# Editing a minibinder against 6-carboxy-5,6,7,8-tetrahydropterin synthase

The target was bacterial 6-carboxy-5,6,7,8-tetrahydropterin synthase.

Target sequence: MKVRLTKRFRFEASHCLDHLPQEHPCFNSHGHSYKVDIEVYGEVDPVSGFMIDYGDLKKIVKPSIDLLDHQHLNNIEDLKYTTTEYLAKWLWDRVYPQLPELTKIIIYETGSTSCEYCGE

Starting binder: GYKSLDEIIDVFHKDKKDELKEKAKIKDDDQAKVMLRGLRNLYKKEGSIEKALEKFLKIYFSKYEKEIKKEFKEYLKKYGFKDYQ

Folding the sequences together gives this model.
């Protein structure tokens, strides 16, 4: 039996897009309450009844979330841009080696928009 | 004696846990141990310990790549990891 599981993480951070024209609304620093969905896919272990323990999933992902939480994202050296597209790739690259079952990361910057990344 | 990659990783983690937590900015020993298991997964994918180690250090120890690489290679030599000098 195969299942798809999702766990949501949250962090607070500020950023700016100071590579854009100064007139752009996102040029100046501003903050977001980010939501991050981590999706995995795999076989359910018939002995335990789990595909993965959510506590173990948290151990894998939380250290990377903690690096972003309460930070100014522009100060993170390996993050080329602070857009949700680049955040998703940054998280993928840090999580996937510890979690080969990872299939999707979804980042919500606001309640109306999201970025979905599948490792491509 | 000889050790597998998993055994070498476990010894390295045990010996270097405080340094690894500080340099990877991880506060929990269990989280640091799980992070190091990522090296085994990368080795399975790459088929080369040199490529896997290079990728791993760039992700988790970017400011300390050369230093941690040197330290881990000493363990690979000490415990006779295959395909390593």
């Amino acid at each position: 039996m195969k299942v798809r599981l999702t766990k949501r993480f949250r962090f607070e951070a500020s950023h700016c897009l100071d590579h854009l024209p100064q007139e752009h609304p996102c040029f100046n620093s501003h903050g977001h309450s980010y939501k991050v969905d981590i999706e995995v896919y795999g076989e359910v272990d018939p002995v335990s009844g789990f595909m993965i323990d959510y506590g173990d999933l948290k151990k894998i992902v939380k250290p990377s979330i903690d690096l972003l939480d309460h930070q100014h994202l522009n100060n993170i050296e390996d993050l080329k841009y602070t857009t949700t597209e680049y955040l998703a790739k940054w998280l993928w690259d840090r999580v996937y080696p510890q979690l080969p079952e990872l299939t999707k990361i979804i980042i919500y910057e606001t309640g109306s928009t999201s970025c979905e990344y599948c490792g491509e | 004696g000889y050790k597998s990659l998993d055994e070498i990783i476990d010894v390295f983690h045990k010996d270097k846990k405080d340094e690894l937590k500080e340099k990877a900015k991880i506060k929990d020993d269990d989280q640091a141990k799980v992070m190091l298991r990522g090296l085994r997964n990368l080795y399975k994918k790459e088929g080369s310990i040199e490529k896997a180690l290079e990728k791993f250090l760039k992700i988790y120890f970017s400011k300390y790549e050369k230093e941690i690489k040197k330290e881990f290679k000493e363990y690979l030599k000490k415990y006779g990891f295959k395909d390593y000098q």

All structures and binding outcomes here were predicted from models of the complex, and none was measured.

## Position 60 on binder helix 3

The thing to know about the first step, Tyr60Phe, is that it left predicted binding about where it was. On binder helix 3, Tyr60 lay against target Arg94 and Gln98, hydrogen bonding to the backbone of the former and to the latter as well. Phenylalanine kept the packing but lost those bonds, and a salt bridge from binder Lys63 to target Glu77 also went. That suggested the ring mattered more than its hydroxyl. The starting design remained the current lead.

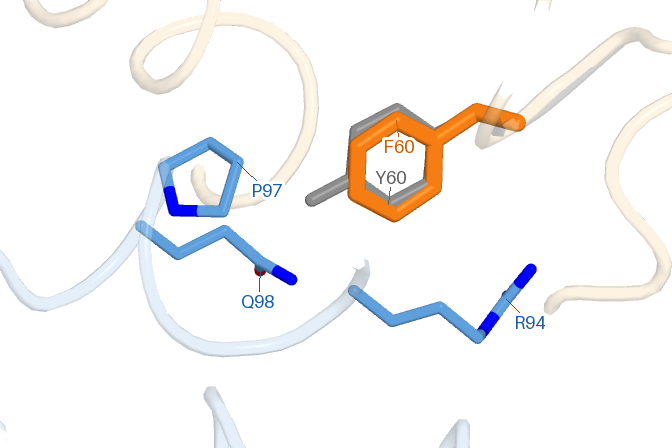
Tyr60Phe beside target Arg94, Pro97 and Gln98, with the old side chain gray, the new one orange and target residues blue. Dashes in these pictures mark polar contacts in a single prediction; the text follows the consensus of the predictions, so the two can differ.

With Tyr60Leu, predicted binding came out far weaker than for the current lead, and the binder found no reliable placement. Leucine is hydrophobic too, but it is smaller and lacks a flat face. Since phenylalanine had been tolerated, the likely loss was an aromatic surface for target Arg94 and Gln98 to rest against.

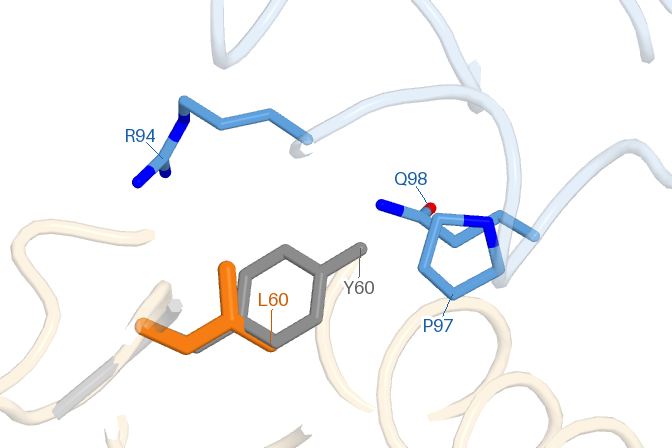
Tyr60Leu overlaid on the earlier design's pose, with target Arg94, Pro97 and Gln98.

## The binder's loops and neighboring helices

With Ile26Asn, the modeled association seemed to deteriorate. Ile26, in the loop before binder helix 2, packed against target Pro63, whereas asparagine only grazed it. The bridge from binder Lys63 to target Glu77 disappeared again. A proline ring offers mostly nonpolar surface, so a polar amide was probably a poor partner.

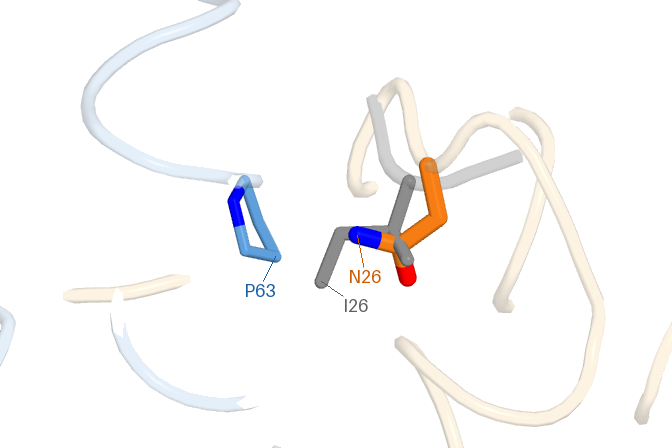
Ile26Asn next to target Pro63.

Relative to the current lead, Met35Ser + Ser62Thr was predicted to bind far worse, with no dependable pose. Met35 on binder helix 2 had only brushed target Gln98, and Ser62, in the loop after helix 3, had only brushed target Asp78. Such light contacts did not explain the result. Losing methionine's bulk may have unsettled the binder itself, but neither edit was tested alone.

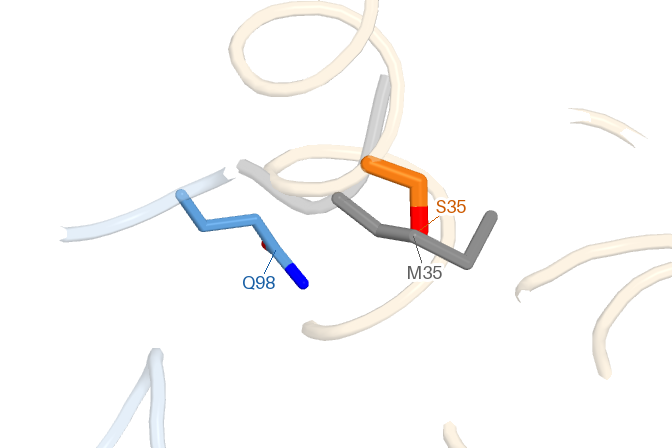
Met35Ser next to target Gln98.

Lys25Leu + Ile59Arg left the binder's predicted hold much looser, and its position became uncertain. Binder loop residue Lys25 had leaned on target Leu67. Ile59, on binder helix 3, had packed against target Arg94 and hydrogen bonded to it through its own backbone. Putting one arginine against another could have caused repulsion, though the two edits could not be separated.

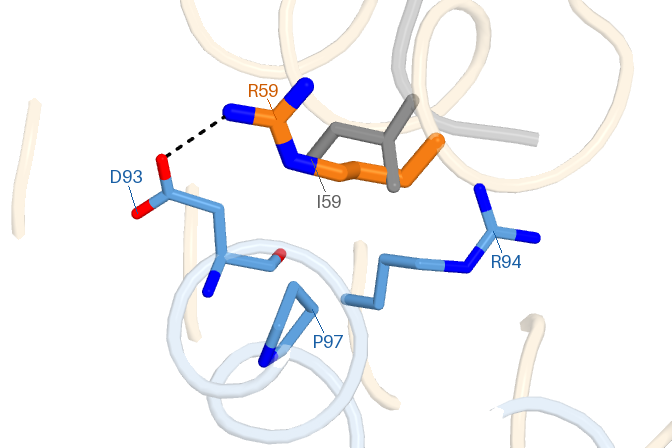
Ile59Arg among target Asp93, Arg94 and Pro97.

Swapping in Gln31Tyr gave a weaker predicted binder. Gln31, early in binder helix 2, fitted against target Lys59 and Pro63, while the tyrosine variant had no trustworthy pose. A large, rigid ring may not have fitted where the slimmer, flexible glutamine did.

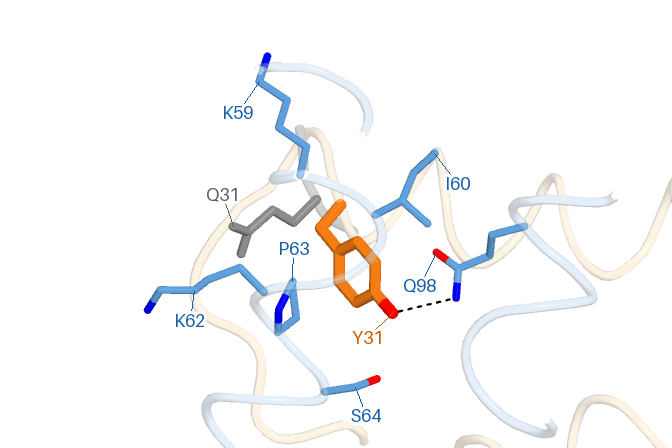
Gln31Tyr with target Lys59, Ile60, Lys62, Pro63 and Gln98.

The thing to know about Tyr60Gln + Lys63Asn is that it sharply weakened the predicted interaction, leaving no settled arrangement. It removed both the ring against target Arg94 and Gln98 and the binder loop charge that paired with target Glu77. Glutamine can hydrogen bond but offers no aromatic face. The earlier leucine result made the ring the likelier culprit, without clearing Lys63Asn.

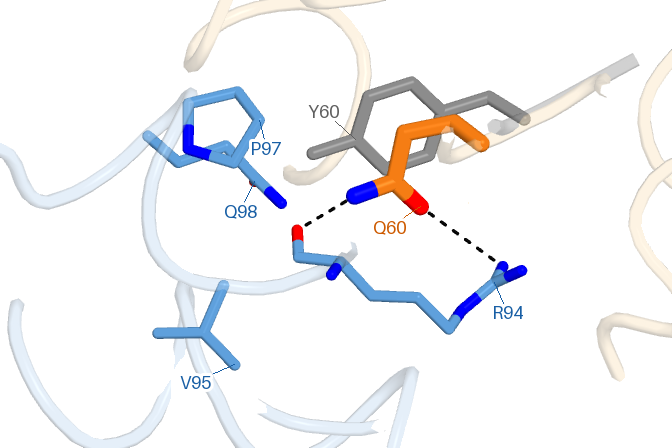
Tyr60Gln with target Arg94, Val95, Pro97 and Gln98.

With Val34Asn + Lys45Phe + Tyr60Leu, modeled binding came out far weaker, again without a credible pose. On binder helix 2, Val34 had made a nonpolar contact with target Ile60, and Lys45 had scarcely reached target Tyr96. Tyr60Leu had already caused a large drop alone, so this step said little about the other two edits.

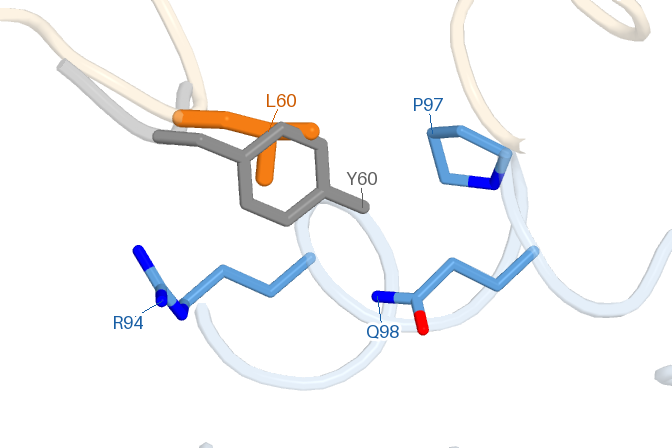
Tyr60Leu overlaid on the earlier design's pose, near target Arg94, Pro97 and Gln98.

## Along binder helix 2

With Val34Phe, the predicted association seemed to improve. Valine had reached only target Ile60, but phenylalanine also spread over target Asp56 and Lys59. The larger ring probably covered more of this helical surface, including the nonpolar stem of the lysine. There were apparent costs: binder Lys27 came close to the like-charged target Lys62, binder Asn41 left target Pro100, and binder Lys63 lost its bridge to target Glu77. Even so, this variant became the current lead.

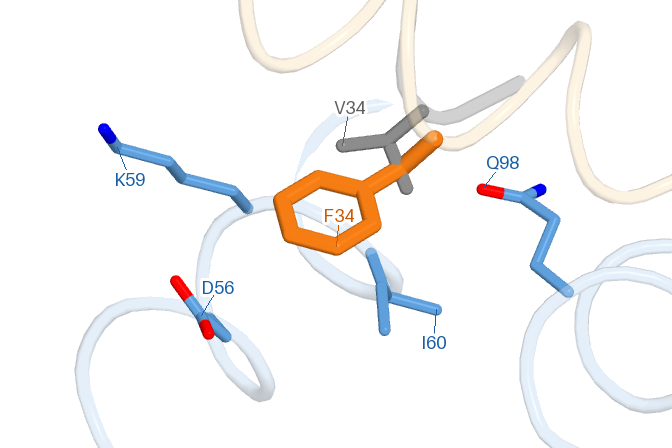
Val34Phe with target Asp56, Lys59, Ile60 and Gln98.

Relative to that lead, Phe34Glu + Ile59Pro was expected to bind far worse. Glutamate gave up the ring's packing and only skimmed target Gln98. Proline kept the backbone bond to target Arg94 and packed against it and Asp93, though prolines often strain helices. Binder Ile26 also slipped off target Pro63, and binder Lys27 lost a salt bridge to target Asp66. Either edit could have contributed.

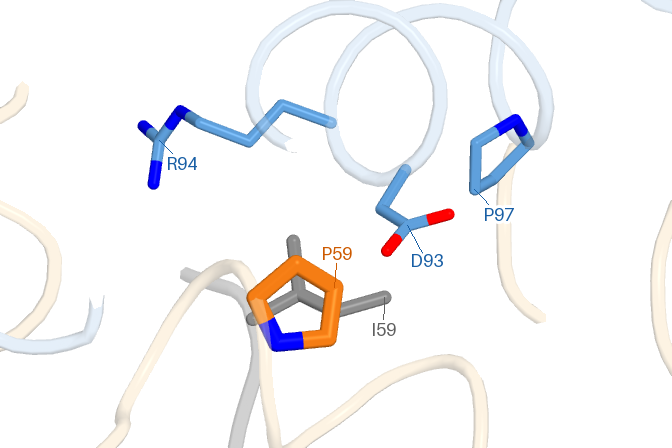
Ile59Pro with target Asp93, Arg94 and Pro97.

Gly38Lys left the modeled hold far looser, with no convincing placement of the binder. Gly38, one turn along binder helix 2 from Phe34, made only faint contact with target Pro97 and Gln98. Glycine has no side chain, so faint contact need not mean spare room. A long lysine may simply have collided with the target.

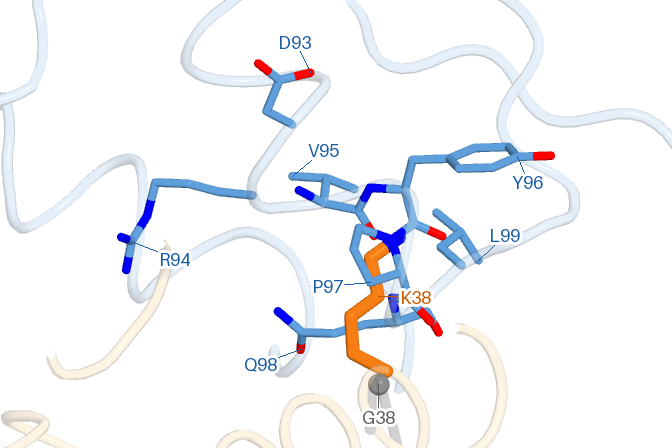
Gly38Lys overlaid on the earlier design's pose, with target Asp93 through Leu99.

Swapping in Gly38Tyr made for a much weaker predicted binder, also without a stable pose. A flexible, charged side chain and a neutral aromatic one had now fared alike. That pointed to size: glycine probably let binder helix 2 lie close to target Pro97 and Gln98.

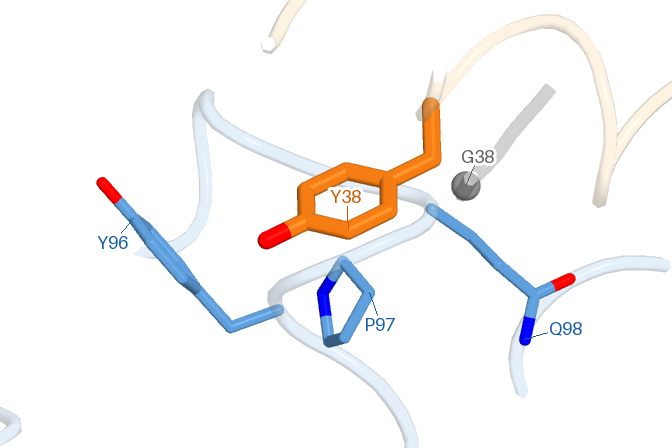
Gly38Tyr beside target Tyr96, Pro97 and Gln98.

## Binder positions 34 and 60, and the loop facing target Glu77

The thing to know about Tyr60Phe + Ser62Asp is that it weakened the predicted interaction. Phenylalanine again kept the packing on target Arg94 and Gln98 without the hydrogen bonds, and binder Arg37 gained a bond to the backbone of target Gln98. Ser62 had been at the fringe of target Glu77 and Asp78, and aspartate placed a negative charge close to Glu77. Repulsion was the likelier explanation, since Tyr60Phe alone had been neutral, albeit in the starting design.

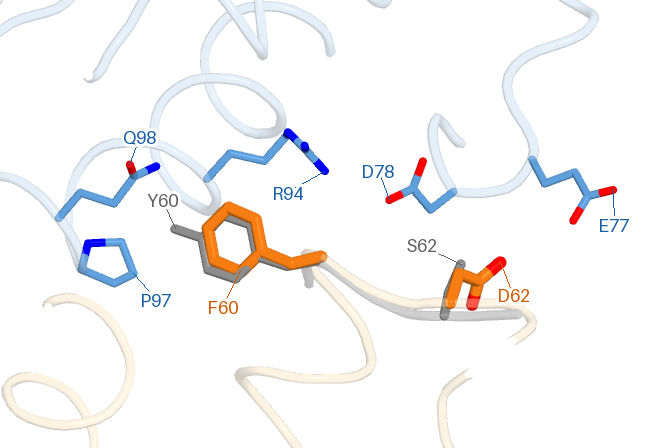
Tyr60Phe + Ser62Asp with target Glu77, Asp78, Arg94, Pro97 and Gln98.

With Phe34Ser + Leu76Ala, computed binding came out far weaker than for the current lead. Serine traded the packing on target Asp56, Lys59 and Ile60 for a hydrogen bond to target Gln98. Binder Met35 also gained a backbone bond to that glutamine, while binder Tyr60 stopped packing against it. The new polar contacts apparently did not compensate. Position 76, on binder helix 4, had no lasting target contact either way, but shrinking the leucine could have disturbed the fold.

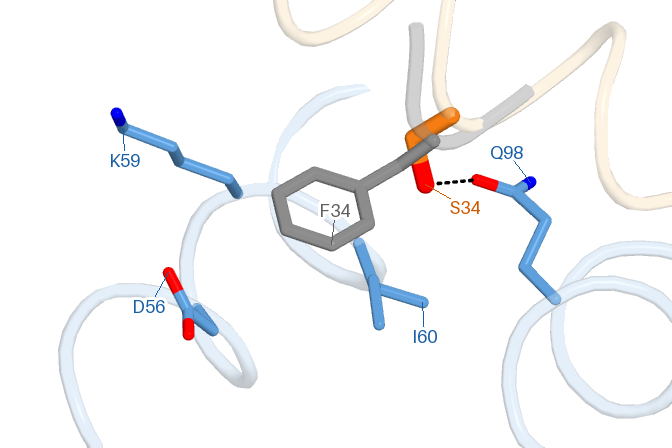
Phe34Ser with target Asp56, Lys59, Ile60 and Gln98.

With Ser62Ala + Lys63Gly, the predicted association seemed to hold. In the current lead, these binder loop residues were only marginally in touch with target Glu77 and, for the serine, Asp78. Neither replacement kept a regular contact, which suggested that this loop contributed little. The edits were not carried forward.

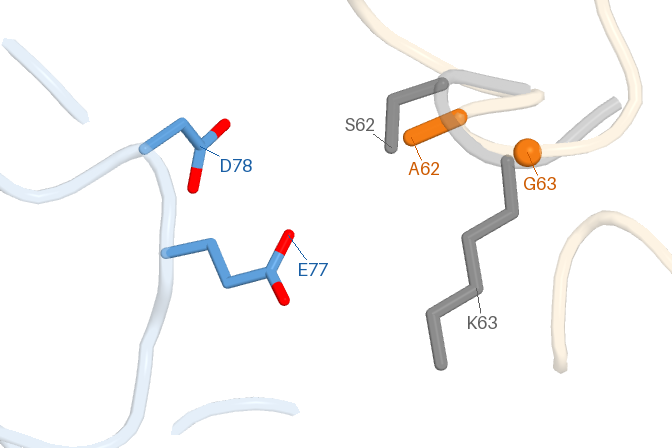
Ser62Ala + Lys63Gly near target Glu77 and Asp78.

## Binder position 59 and the loop facing target Pro63

Relative to the current lead, Ser48Asn + Ile59Leu was predicted to bind better. Binder loop position 48 stayed clear of the target before and after. Leucine retained the packing and backbone bond to target Arg94 and extended onto Asp93, perhaps because it branches farther from the backbone and suits a helix better than isoleucine. Binder Arg37 gained a bond to the backbone of target Gln98, while binder Lys25 left target Leu67 and binder Lys27 lost its bridge to target Asp66. Neither edit was isolated, and both entered the current lead.

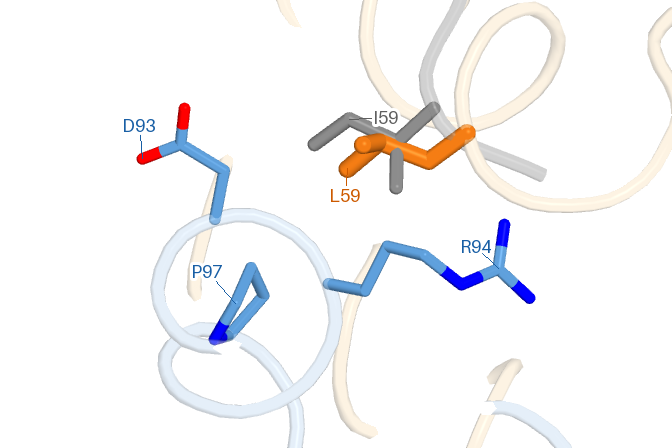
Ile59Leu against target Asp93, Arg94 and Pro97.

Ile26Leu + Ala32Val + Lys73Glu left the predicted hold tighter. Leucine packed on target Pro63 as isoleucine had, and the neighboring binder Lys27 regained its salt bridge to target Asp66. Positions 32 and 73, on binder helices 2 and 4, had no persistent target contact before or after. A better-seated loop was one possible explanation, but the gain could not be assigned to any one edit. All three were carried forward.

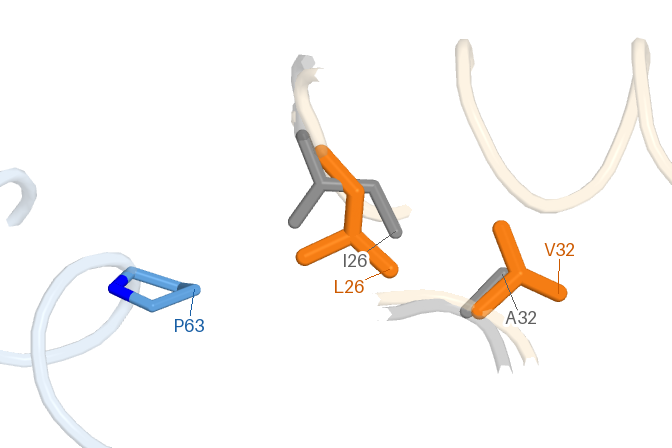
Ile26Leu + Ala32Val, with target Pro63 shown.

Swapping in Lys25Arg + Phe34Asp + Leu59Ile produced a far weaker predicted binder. Arginine packed on target Leu67, which lysine had hardly reached, but also approached the positive target Arg94. Aspartate replaced the ring's broad packing with a salt bridge to target Lys59, and isoleucine kept leucine's contacts. Meanwhile binder Leu26 came off target Pro63, and binder Asp28 and Asp30 lost their respective salt bridge and packing with target Lys59. Every variant that replaced Phe34 had fallen sharply, making it the main suspect, though always alongside other edits.

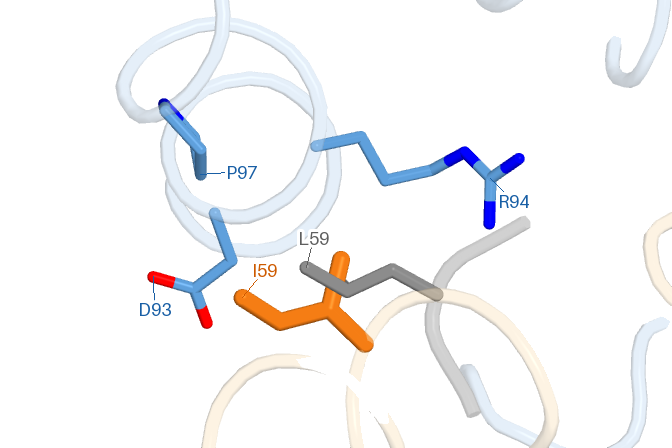
Leu59Ile beside target Asp93, Arg94 and Pro97.

The thing to know about Leu59Asp is that it greatly weakened the predicted interaction, leaving no well-defined pose. Leucine had packed against target Asp93 and Arg94, with a backbone bond to the arginine. Aspartate might have paired with that arginine, but it removed nonpolar bulk and put a negative charge near target Asp93. This spot seemed to prefer uncharged packing.

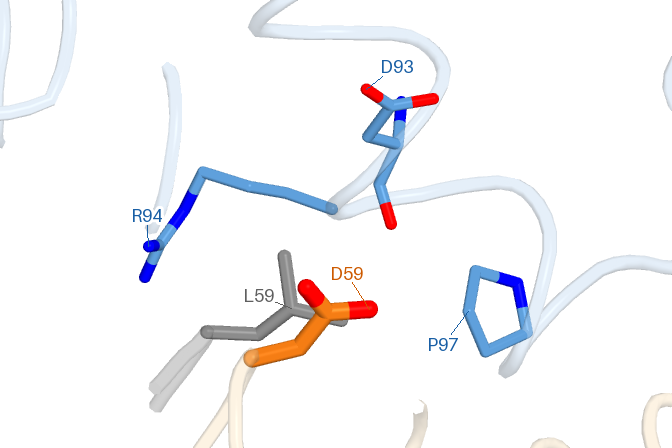
Leu59Asp among target Asp93, Arg94 and Pro97.

## The complex as a whole

The best design overall carried Ile26Leu + Ala32Val + Val34Phe + Ser48Asn + Ile59Leu + Lys73Glu. It was predicted to bind far better than the starting design, and its interface was modeled with confidence.

Final binder: GYKSLDEIIDVFHKDKKDELKEKAKLKDDDQVKFMLRGLRNLYKKEGNIEKALEKFLKLYFSKYEKEIKKEFEEYLKKYGFKDYQ

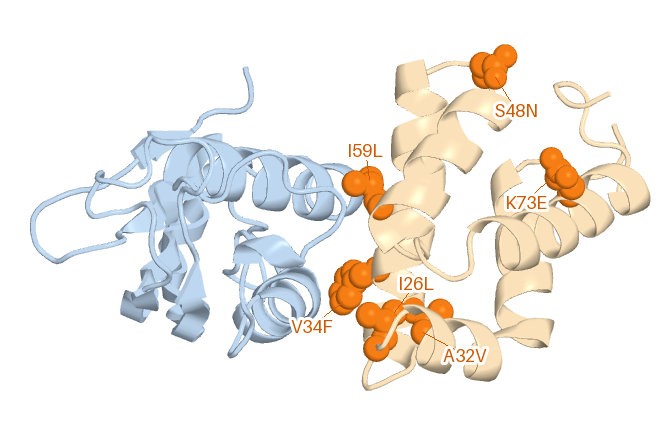
The whole final complex, with the target pale blue, the binder pale orange and the side chains that differ from the start as orange spheres.

## What the predictions favored at this site

The predictions favored packing on two helical patches of the target. On the first, binder Phe34 covered target Asp56, Lys59 and Ile60, and it was the only edit shown to help on its own. Target Pro63 suited a nonpolar side chain at binder position 26, with glutamine preferred over tyrosine at 31. Around these, binder Asp28 and Asp30 paired with target Lys59, and binder Lys27 with target Asp66, although those charges were never edited directly.

On the second patch, the models favored an aromatic ring at binder position 60 against target Arg94 and Gln98, with the hydroxyl apparently optional. They also favored an aliphatic residue at 59, leucine in the best design, and glycine at 38 facing target Pro97 and Gln98. Binder Arg37 and Asn41 bonded to the target backbone there, and binder Leu42 rested on target Pro97.

The predictions argued against bulk at binder position 38, losing the ring at 60, and asparagine at 26 or aspartate at 59. Less directly, they also disfavored polar replacements for Phe34 and a negative charge at binder position 62 near target Glu77. A new hydrogen bond or salt bridge did not rescue the variants that gave up the packing at 34.